Shaping a nanobody against reactive intermediate/imine deaminase

The starting design was a nanobody of 123 residues that had no well-defined modelled position on its target, reactive intermediate/imine deaminase. All structures and binding effects described here were computed, and none was checked by experiment.

Target sequence: MKKAVIRTEKGFLSPSPLSQAVRAGGLIFISGQVPVDSKTRQVVSEEFAVQTRFVLESLKGIMDAAGGSLSQIVKTTVFLTDMSRFEEMNQIYREYFPEEPPARTCIGVKELPRKSQVEMEAIALE

Starting nanobody: QVQLQESGGGLVQAGGSLRVSCAASGRTIDDYTMAWFRQAPGKEREFLAAMIWPRVPVYGDSVRGRFTISRDYAKNSVDLQLDGLRPEDTAVYYCAAYEGGREKRAAEDYDYWGQGTQVTVSS

This is the structural model for those sequences.
Amino acid sequence: MKKAVIRTEKGFLSPSPLSQAVRAGGLIFISGQVPVDSKTRQVVSEEFAVQTRFVLESLKGIMDAAGGSLSQIVKTTVFLTDMSRFEEMNQIYREYFPEEPPARTCIGVKELPRKSQVEMEAIALE
Amino acid sequence: QVQLQESGGGLVQAGGSLRVSCAASGRTIDDYTMAWFRQAPGKEREFLAAMIWPRVPVYGDSVRGRFTISRDYAKNSVDLQLDGLRPEDTAVYYCAAYEGGREKRAAEDYDYWGQGTQVTVSS
Repeated sequence: MKKAVIRTEKGFLSPSPLSQAVRAGGLIFISGQVPVDSKTRQVVSEEFAVQTRFVLESLKGIMDAAGGSLSQIVKTTVFLTDMSRFEEMNQIYREYFPEEPPARTCIGVKELPRKSQVEMEAIALE
Repeated sequence: QVQLQESGGGLVQAGGSLRVSCAASGRTIDDYTMAWFRQAPGKEREFLAAMIWPRVPVYGDSVRGRFTISRDYAKNSVDLQLDGLRPEDTAVYYCAAYEGGREKRAAEDYDYWGQGTQVTVSS
């Protein structure tokens, strides 16, 4: 079984030993997207809502580069550093998954890279 | 190098709406964080909105909920829809850009500027 790497400047480009996304076995596996500018390596904003939109736009950018769309995402995992933000995250998230949303896990974590407030990974169909 | 040209300014009555547009040439708008500022007579340039590269809008507090920033790929432009206009919104509206993806609200952080378009709101 063969894997293929997907890479786009429309998603987070990490210097770490990982692929931004990998196509394998009829699926696309998307690494955790953080609200961090790839060039400056700083969070794009202190505002939670801006960070959340940035992460969701990064998932969209990666799906676009794969030749697909957000509707092909079947699972997301959402990491929050502050679970009191859960409903604020939901309001923004709904704009990107308005119909038949993917399966989802959302968990609270101690911290995320670069003091990010939110991170999302995803699995999609080809 | 990107070159920016604003358009769409004019005279409008209070409560009205107007759309200003920033056409980019030389480079695609996807290479930049694009922002709108305004400057009233005797005042400093005020941040209104930005489209953080590639597609995340950010708004200044004074205009949140009234102004909407958007992109038009066909025209290679970033537009600002101005709704619920008030006489205090009277200003020259400027488009600005820099290459990067961090939210920036200070005028000195932007490298490229248009010449501005006048918006005048009558009472």

Residues are numbered sequentially along each chain, without an antibody numbering scheme. Every mutation was in the nanobody, and each candidate was built from the running best and compared with it.

The first candidate carried Gly101→Leu in CDR3, the third binding loop, where the glycine had no contacts that could be assigned. The mutation was computed to be highly favorable, and the candidate became the running best. Leu101 lay against the target's Asp37 and Phe54, and its backbone hydrogen-bonded to Asp37. A hydrophobic side chain meeting an aromatic ring probably gave the loop an anchor, and replacing glycine may also have stiffened it.

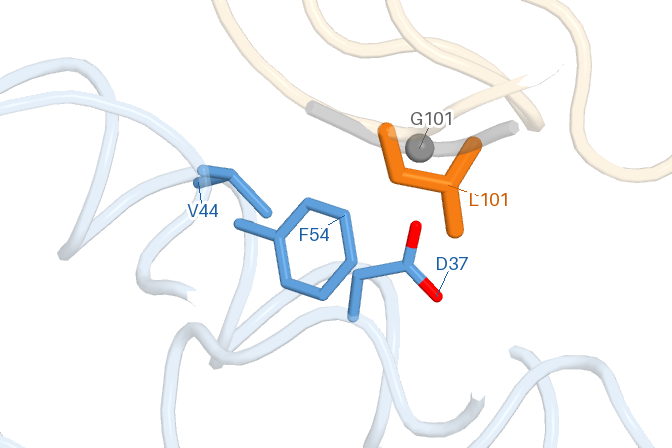
Gly101→Leu beside target Asp37, Val44 and Phe54, with the old residue in gray, the new in orange and the target's residues in blue. The close-ups each come from a single predicted structure, whose polar contacts are dashed; the text counts only contacts that most of the models share.

The next candidate combined Arg55→Asn in CDR2 with Glu99→Gln and Arg102→Val in CDR3. Arg55 had grazed target Glu57, and Glu99 had no lasting contact. Arg102 had rested on target Val44, hydrogen-bonded to the Val43 backbone and formed a salt bridge with Glu46. The set was expected to enhance affinity, and all three mutations were carried forward. Val102 now leaned on target Gln42, while positions 55 and 99 stayed marginal. This suggests that the compact valine mattered most, although it was not tested alone.

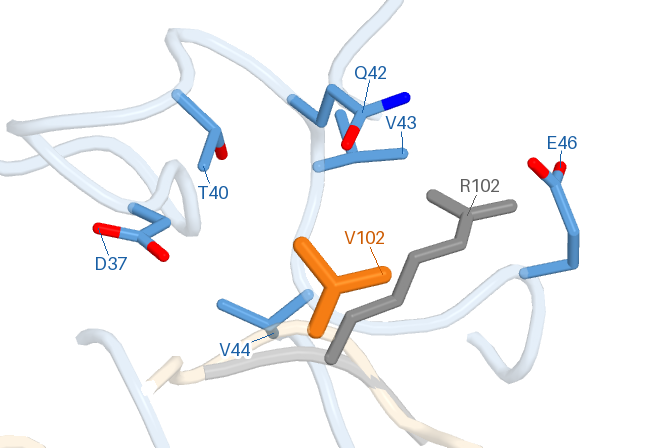
Arg102→Val among target Gln42, Val43, Val44 and Glu46.

Trp53→Glu in CDR2 was then paired with Leu101→Phe. The tryptophan had lain across target Glu9 and Lys10, and the leucine against Asp37 and Phe54. This was a much poorer predicted binder. Phe101 kept the leucine's contacts, but Glu53 shifted to target Phe54, and nanobody Pro57 left target Arg53. Trading a broad ring for a carboxylate near a hydrophobic surface was a plausible cost, though the bulkier Phe101 may have contributed.

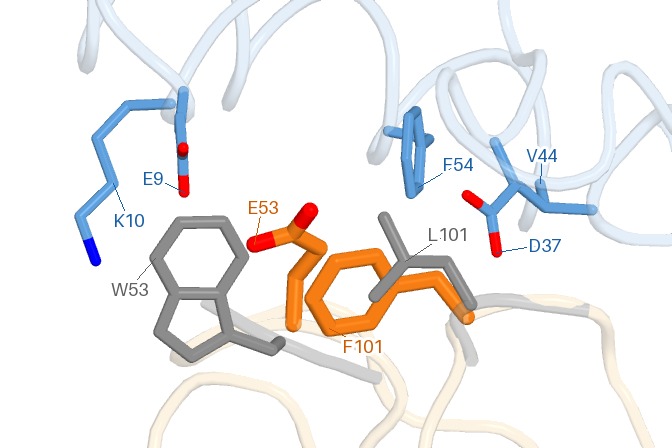
Leu101→Phe and Trp53→Glu with target Glu9, Lys10, Asp37 and Phe54.

Asn55→Tyr, Leu101→Ile and Glu103→Leu came together. Asn55 had skimmed target Glu57, and Leu101 had held Asp37 and Phe54. Glu103, in CDR3, had made a backbone-to-backbone hydrogen bond with target Val44 and both touched and hydrogen-bonded to Ser45, close to the like charge of Glu47. The combination was computed to be strongly unfavorable. Tyr55 stayed peripheral, Ile101 lost the hydrogen bond to Asp37, and Leu103 lost the one to Ser45. Nanobody Val102 slid from Gln42 to Val44, and framework Arg64 lost its salt bridge to Glu47. Isoleucine branches close to the backbone and may have displaced the loop.

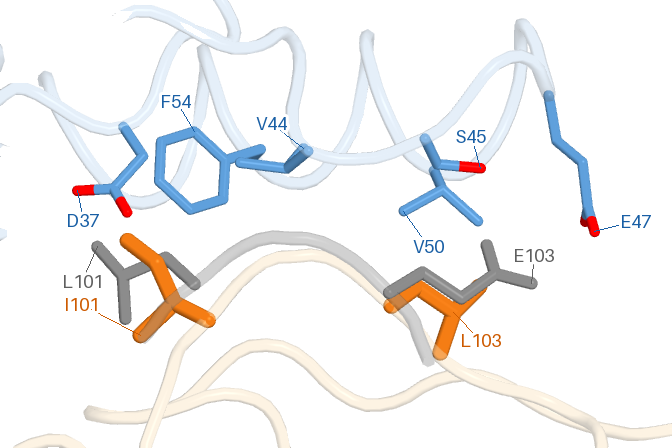
Leu101→Ile and Glu103→Leu near target Asp37, Val44, Ser45 and Phe54.

Another candidate introduced Trp53→Tyr, at the contact with target Glu9 and Lys10, and Glu103→Thr, at the contact with Val44 and Ser45. It was expected to be a weaker binder. Tyr53 only brushed Lys10 and Phe54, and nanobody Pro57 again left target Arg53. Thr103 added a hydrogen bond to the Val44 backbone but gave up Ser45. Both smaller side chains probably covered the surface less well.

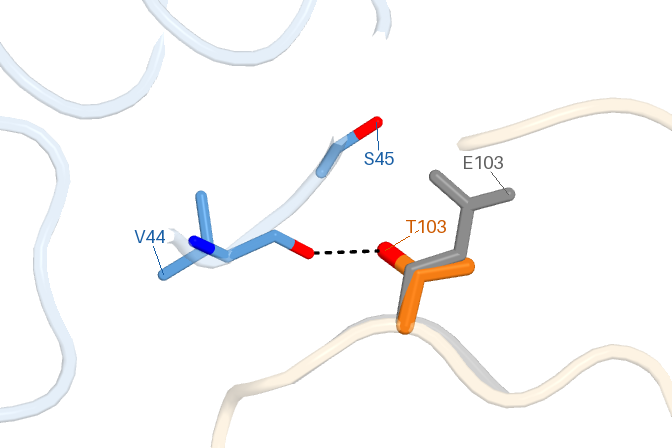
Glu103→Thr beside target Val44 and Ser45.

Asn55→Arg, on its own, restored the original residue where asparagine had scarcely reached target Glu57. Predicted affinity was essentially unchanged, and the running best kept Asn55. The arginine formed a salt bridge with Glu57 but also approached target Lys60, so attraction and repulsion may have cancelled.

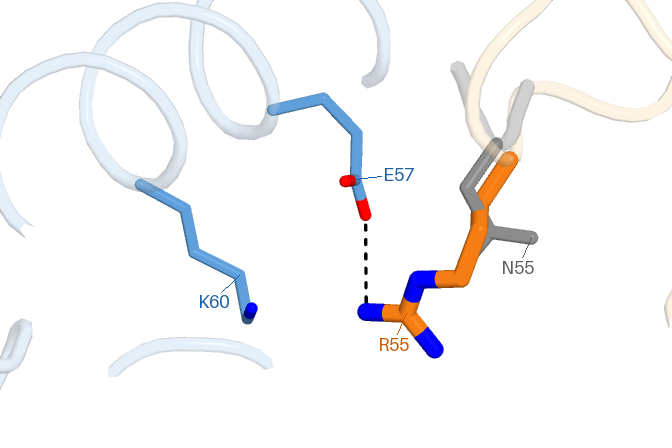
Asn55→Arg with target Glu57 and Lys60.

Glu103→Asp shortened the acid lying along target Val44 and Ser45, while Arg105→Pro replaced a CDR3 residue that had paired with target Glu47. The candidate was far inferior by the score. Asp103 retained the glutamate's contacts, but Pro105 made none that lasted. The acid thus remained near Glu47 without Arg105 to offset it, which was probably costly, and proline may also have distorted the loop.

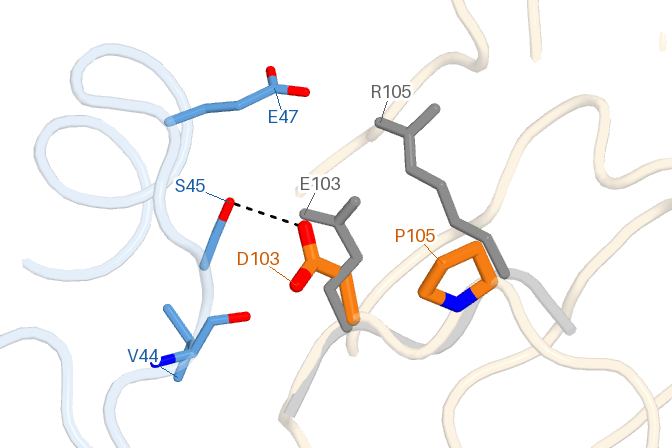
Glu103→Asp and Arg105→Pro near target Val44, Ser45 and Glu47.

Asn55→Arg, Val102→Arg and Glu103→Ile changed the residues next to target Glu57, Gln42 and Ser45, respectively. Together they were expected to reduce affinity sharply. Arg55 hardly met Glu57 this time, Arg102 recovered its contacts with target Val43, Val44 and Glu46, and Ile103 kept only the backbone bond to Val44. Nanobody Arg64 parted from Glu47. The contacts regained at position 102 apparently could not offset what was lost around it.

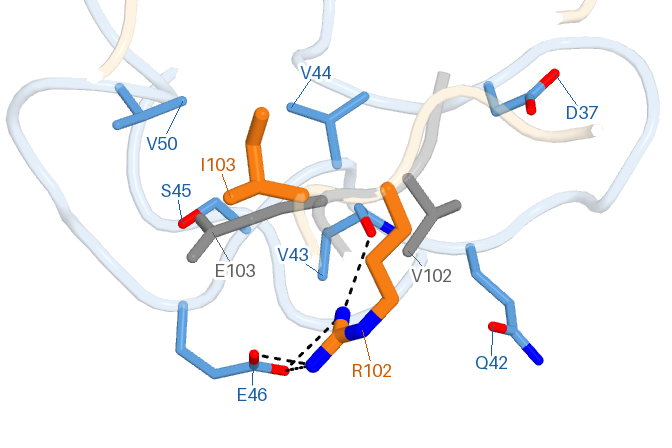
Val102→Arg and Glu103→Ile among target Gln42, Val43, Val44, Ser45 and Glu46.

The following candidate carried Ile52→Trp, Trp53→Glu and Leu101→Asn. Ile52 in CDR2 and Leu101 had shared target Phe54, and Trp53 had covered Glu9 and Lys10. It was a far poorer predicted binder and could no longer be placed reliably on the target. With no contacts to inspect, one can only infer that crowding Phe54 while making neighboring side chains polar disrupted the hydrophobic center.

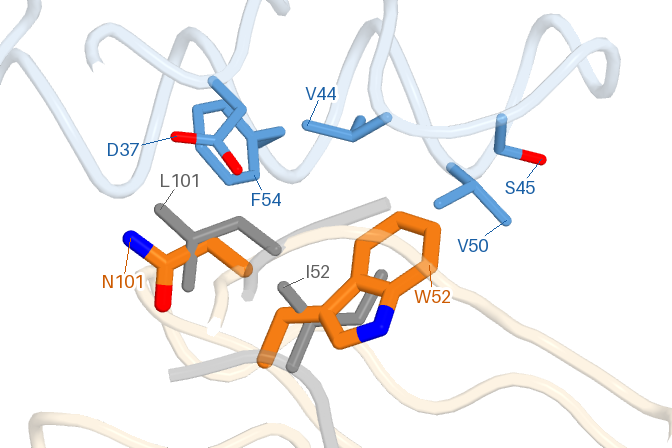
Leu101→Asn and Ile52→Trp, overlaid on the running best's pose, with target Asp37, Val50 and Phe54.

Ile52→Leu, Val58→Gln and Gly100→Tyr altered residues that had, in turn, pressed on target Phe54, rested on Val50 and grazed Asp37, the first two from CDR2 and the third from CDR3. These mutations were computed to be very unfavorable, and no dependable binding mode emerged. A polar amide against Val50, a ring in the space of a glycine, or the reshaped contact with Phe54 could each have been responsible.

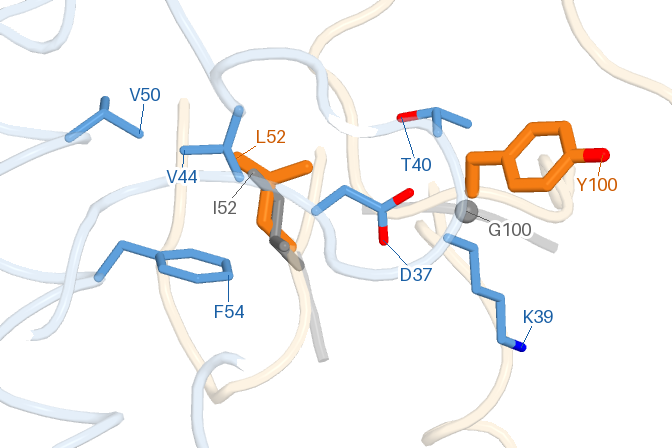
Ile52→Leu and Gly100→Tyr with target Asp37, Lys39, Val50 and Phe54.

Val102→Arg and Glu103→Ile, at the contacts with target Gln42 and Ser45, then returned with Asn55 left in place. This candidate was expected to be a weaker binder, though by less than the version that included Arg55. Arg102 again engaged target Val43, Val44 and Glu46. Ile103 kept the backbone bond to Val44 and touched Ser45 without hydrogen-bonding to it. Nanobody Arg64 once more lost Glu47, so the long arginine may have gained its own salt bridge at the expense of another.

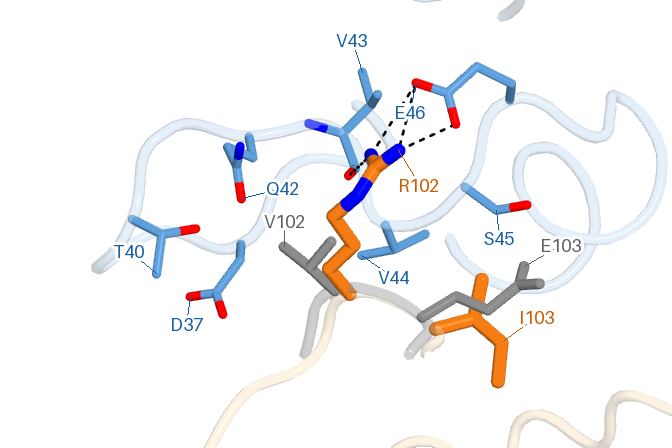
Val102→Arg and Glu103→Ile beside target Gln42, Val43, Val44, Ser45 and Glu46.

Pro57→Ile replaced only the CDR2 proline that sat against target Arg53. It was expected to reduce affinity. Ile57 found no stable partner. Nanobody Trp53 gained contacts with target Phe54 and Glu57, and Asn55 hydrogen-bonded to Glu57, but Arg64 and Arg105 both lost their salt bridges to target Glu47. Such distant changes suggest that proline helped set the loop's shape and the angle of approach.

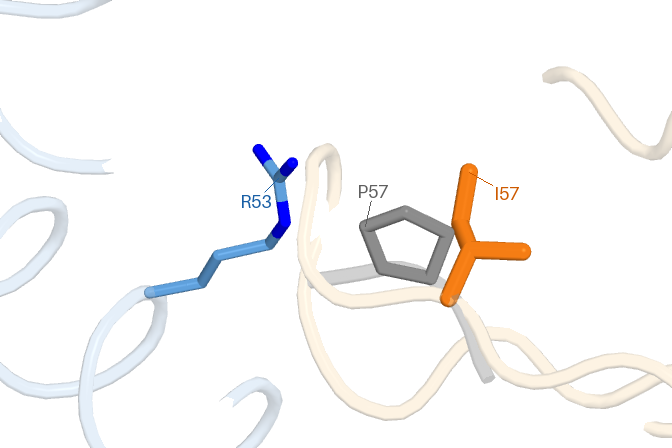
Pro57→Ile next to target Arg53.

Gly100→Met and Glu103→Trp enlarged two CDR3 residues, one that had just reached target Asp37 and one that had run along Val44 and Ser45. The pair was far inferior by the score, and the nanobody's position on the target became uncertain. No contacts were available to explain this. Both candidates that replaced Gly100 lost their defined placement, hinting at a need for glycine's small size or flexibility, but neither changed it alone.

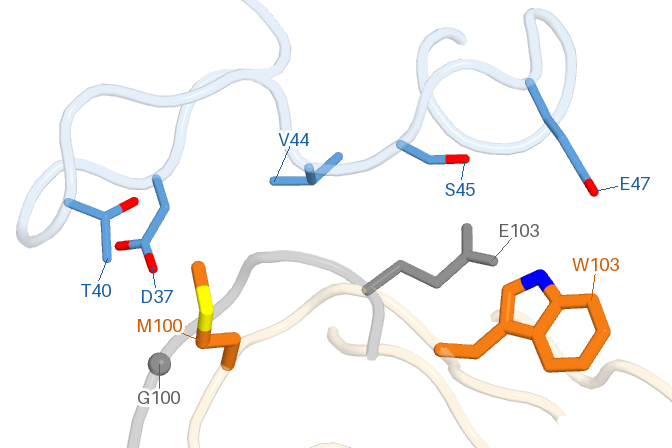
Glu103→Trp and Gly100→Met with target Asp37, Val44, Ser45 and Glu47.

Val102→Phe was a single mutation of the residue resting on target Gln42. It was computed to be strongly unfavorable. The ring settled on target Val44 instead, and the salt bridge between nanobody Arg64 and Glu47 disappeared. Here the effect belonged to one position, and it suggested that a large side chain could not occupy valine's place without shifting the interface.

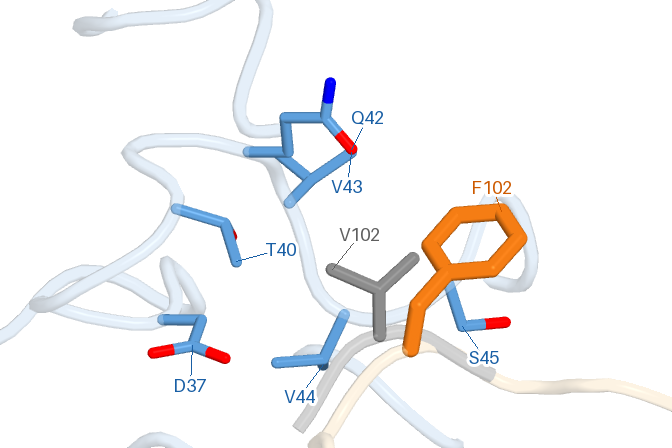
Val102→Phe among target Gln42, Val43, Val44 and Ser45.

Val56→Ile in CDR2 was combined with Val102→Tyr and Glu103→Leu. Val56 had lain on the target helix carrying Arg53, Phe54 and Glu57, while the other two had met the loop containing Gln42, Val44 and Ser45. The candidate was expected to be a much weaker binder. Ile56 kept the helix contacts, Tyr102 moved onto Val44 and Ser45, and Leu103 gave up the hydrogen bond to Ser45. Nanobody Ile52 also left Phe54, and Asp31 in CDR1 lost its salt bridge to target Lys39. The ring at 102 was a likely cause, given the phenylalanine result, though the other mutations may have contributed.

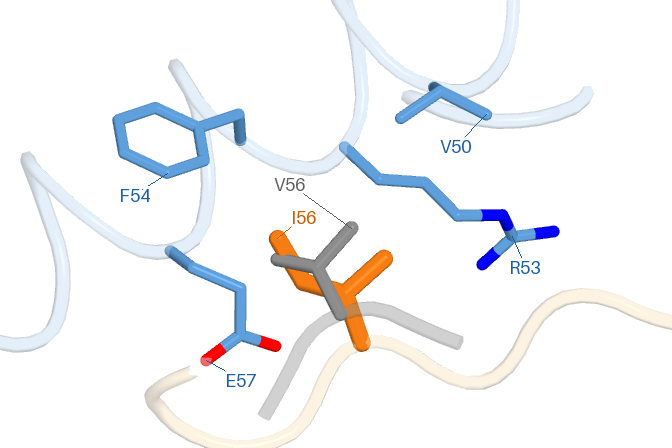
Val56→Ile against target Val50, Arg53, Phe54 and Glu57.

Val102→Leu and Glu103→Leu put leucines where valine had touched target Gln42 and glutamate had bonded to Val44 and Ser45. They were expected to reduce affinity greatly. Leu102 moved to Val44, Leu103 kept its backbone bond but not the hydrogen bond to Ser45, and nanobody Arg64 separated from Glu47. Even a modest enlargement at 102 seemed to disturb the fit, although leucine at 103 was never tested separately.

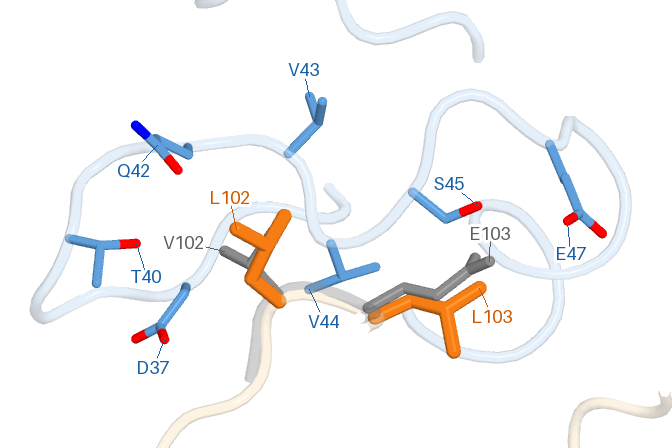
Glu103→Leu and Val102→Leu near target Gln42, Val44, Ser45 and Glu47.

Glu103→Ile and Arg105→Tyr removed two opposite charges from CDR3. The glutamate had bonded to target Val44 and Ser45 near Glu47, and the arginine had formed a salt bridge with Glu47. The candidate was a better predicted binder and became the running best. Ile103 preserved the backbone bond to Val44 and lay against Ser45, while Tyr105 only skimmed Ser45 and Glu47. Relief of the repulsion between acids, with nanobody Arg64 still paired to Glu47, may have outweighed the lost polar contacts. Ile103 had earlier appeared in poorer candidates, but always alongside Arg102 and Arg105, so its value probably depended on its neighbors. Neither mutation could be credited alone.

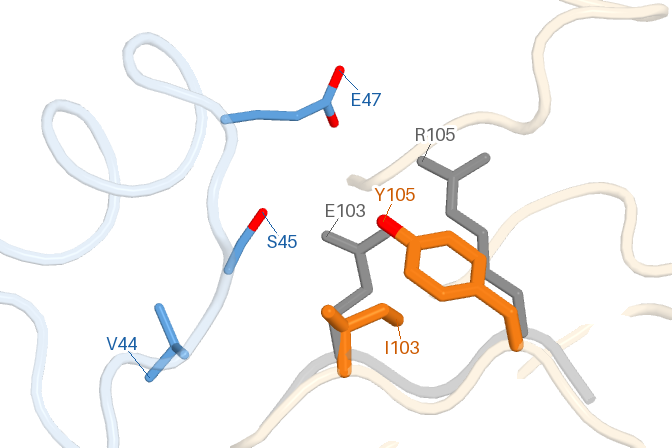
Glu103→Ile and Arg105→Tyr with target Val44, Ser45 and Glu47.

That candidate was the best overall. It carried Arg55→Asn, Glu99→Gln, Gly101→Leu, Arg102→Val, Glu103→Ile and Arg105→Tyr, had a confidently modelled interface, and was expected to be a far stronger binder than the starting design.

Final nanobody: QVQLQESGGGLVQAGGSLRVSCAASGRTIDDYTMAWFRQAPGKEREFLAAMIWPNVPVYGDSVRGRFTISRDYAKNSVDLQLDGLRPEDTAVYYCAAYQGLVIKYAAEDYDYWGQGTQVTVSS

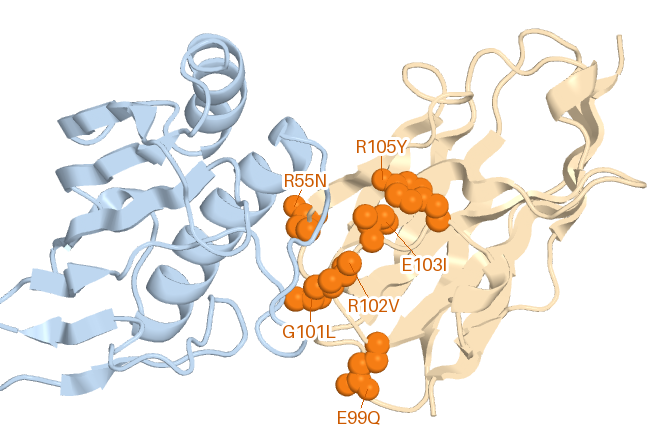
The whole final complex, with the target in pale blue, the nanobody in pale orange and the side chains that differ from the start as orange spheres.

Against this target, the predictions favored a hydrophobic center built from closely fitting aliphatic side chains. Nanobody Leu101 was the clearest single gain, joining Ile52 and Val56 around target Phe54 while its backbone bonded to Asp37. Nanobody Val58 covered target Val50, and the broad ring of Trp53 spanned target Glu9 and Lys10. Along the target loop from Gln42 to Ser45, the preferred arrangement was a compact valine at 102 and a backbone hydrogen bond from 103, best supplied by isoleucine when accompanied by Tyr105. Salt bridges from nanobody Asp31 to target Lys39 and from Arg64 to target Glu47 completed the interface, whereas an added one at position 55 brought no gain. The predictions argued against larger side chains at 102 and against replacing Pro57. Less certainly, because those mutations came in groups, they also disfavored bulk at 100, smaller residues at 53, proline at 105 and polar side chains in the hydrophobic center.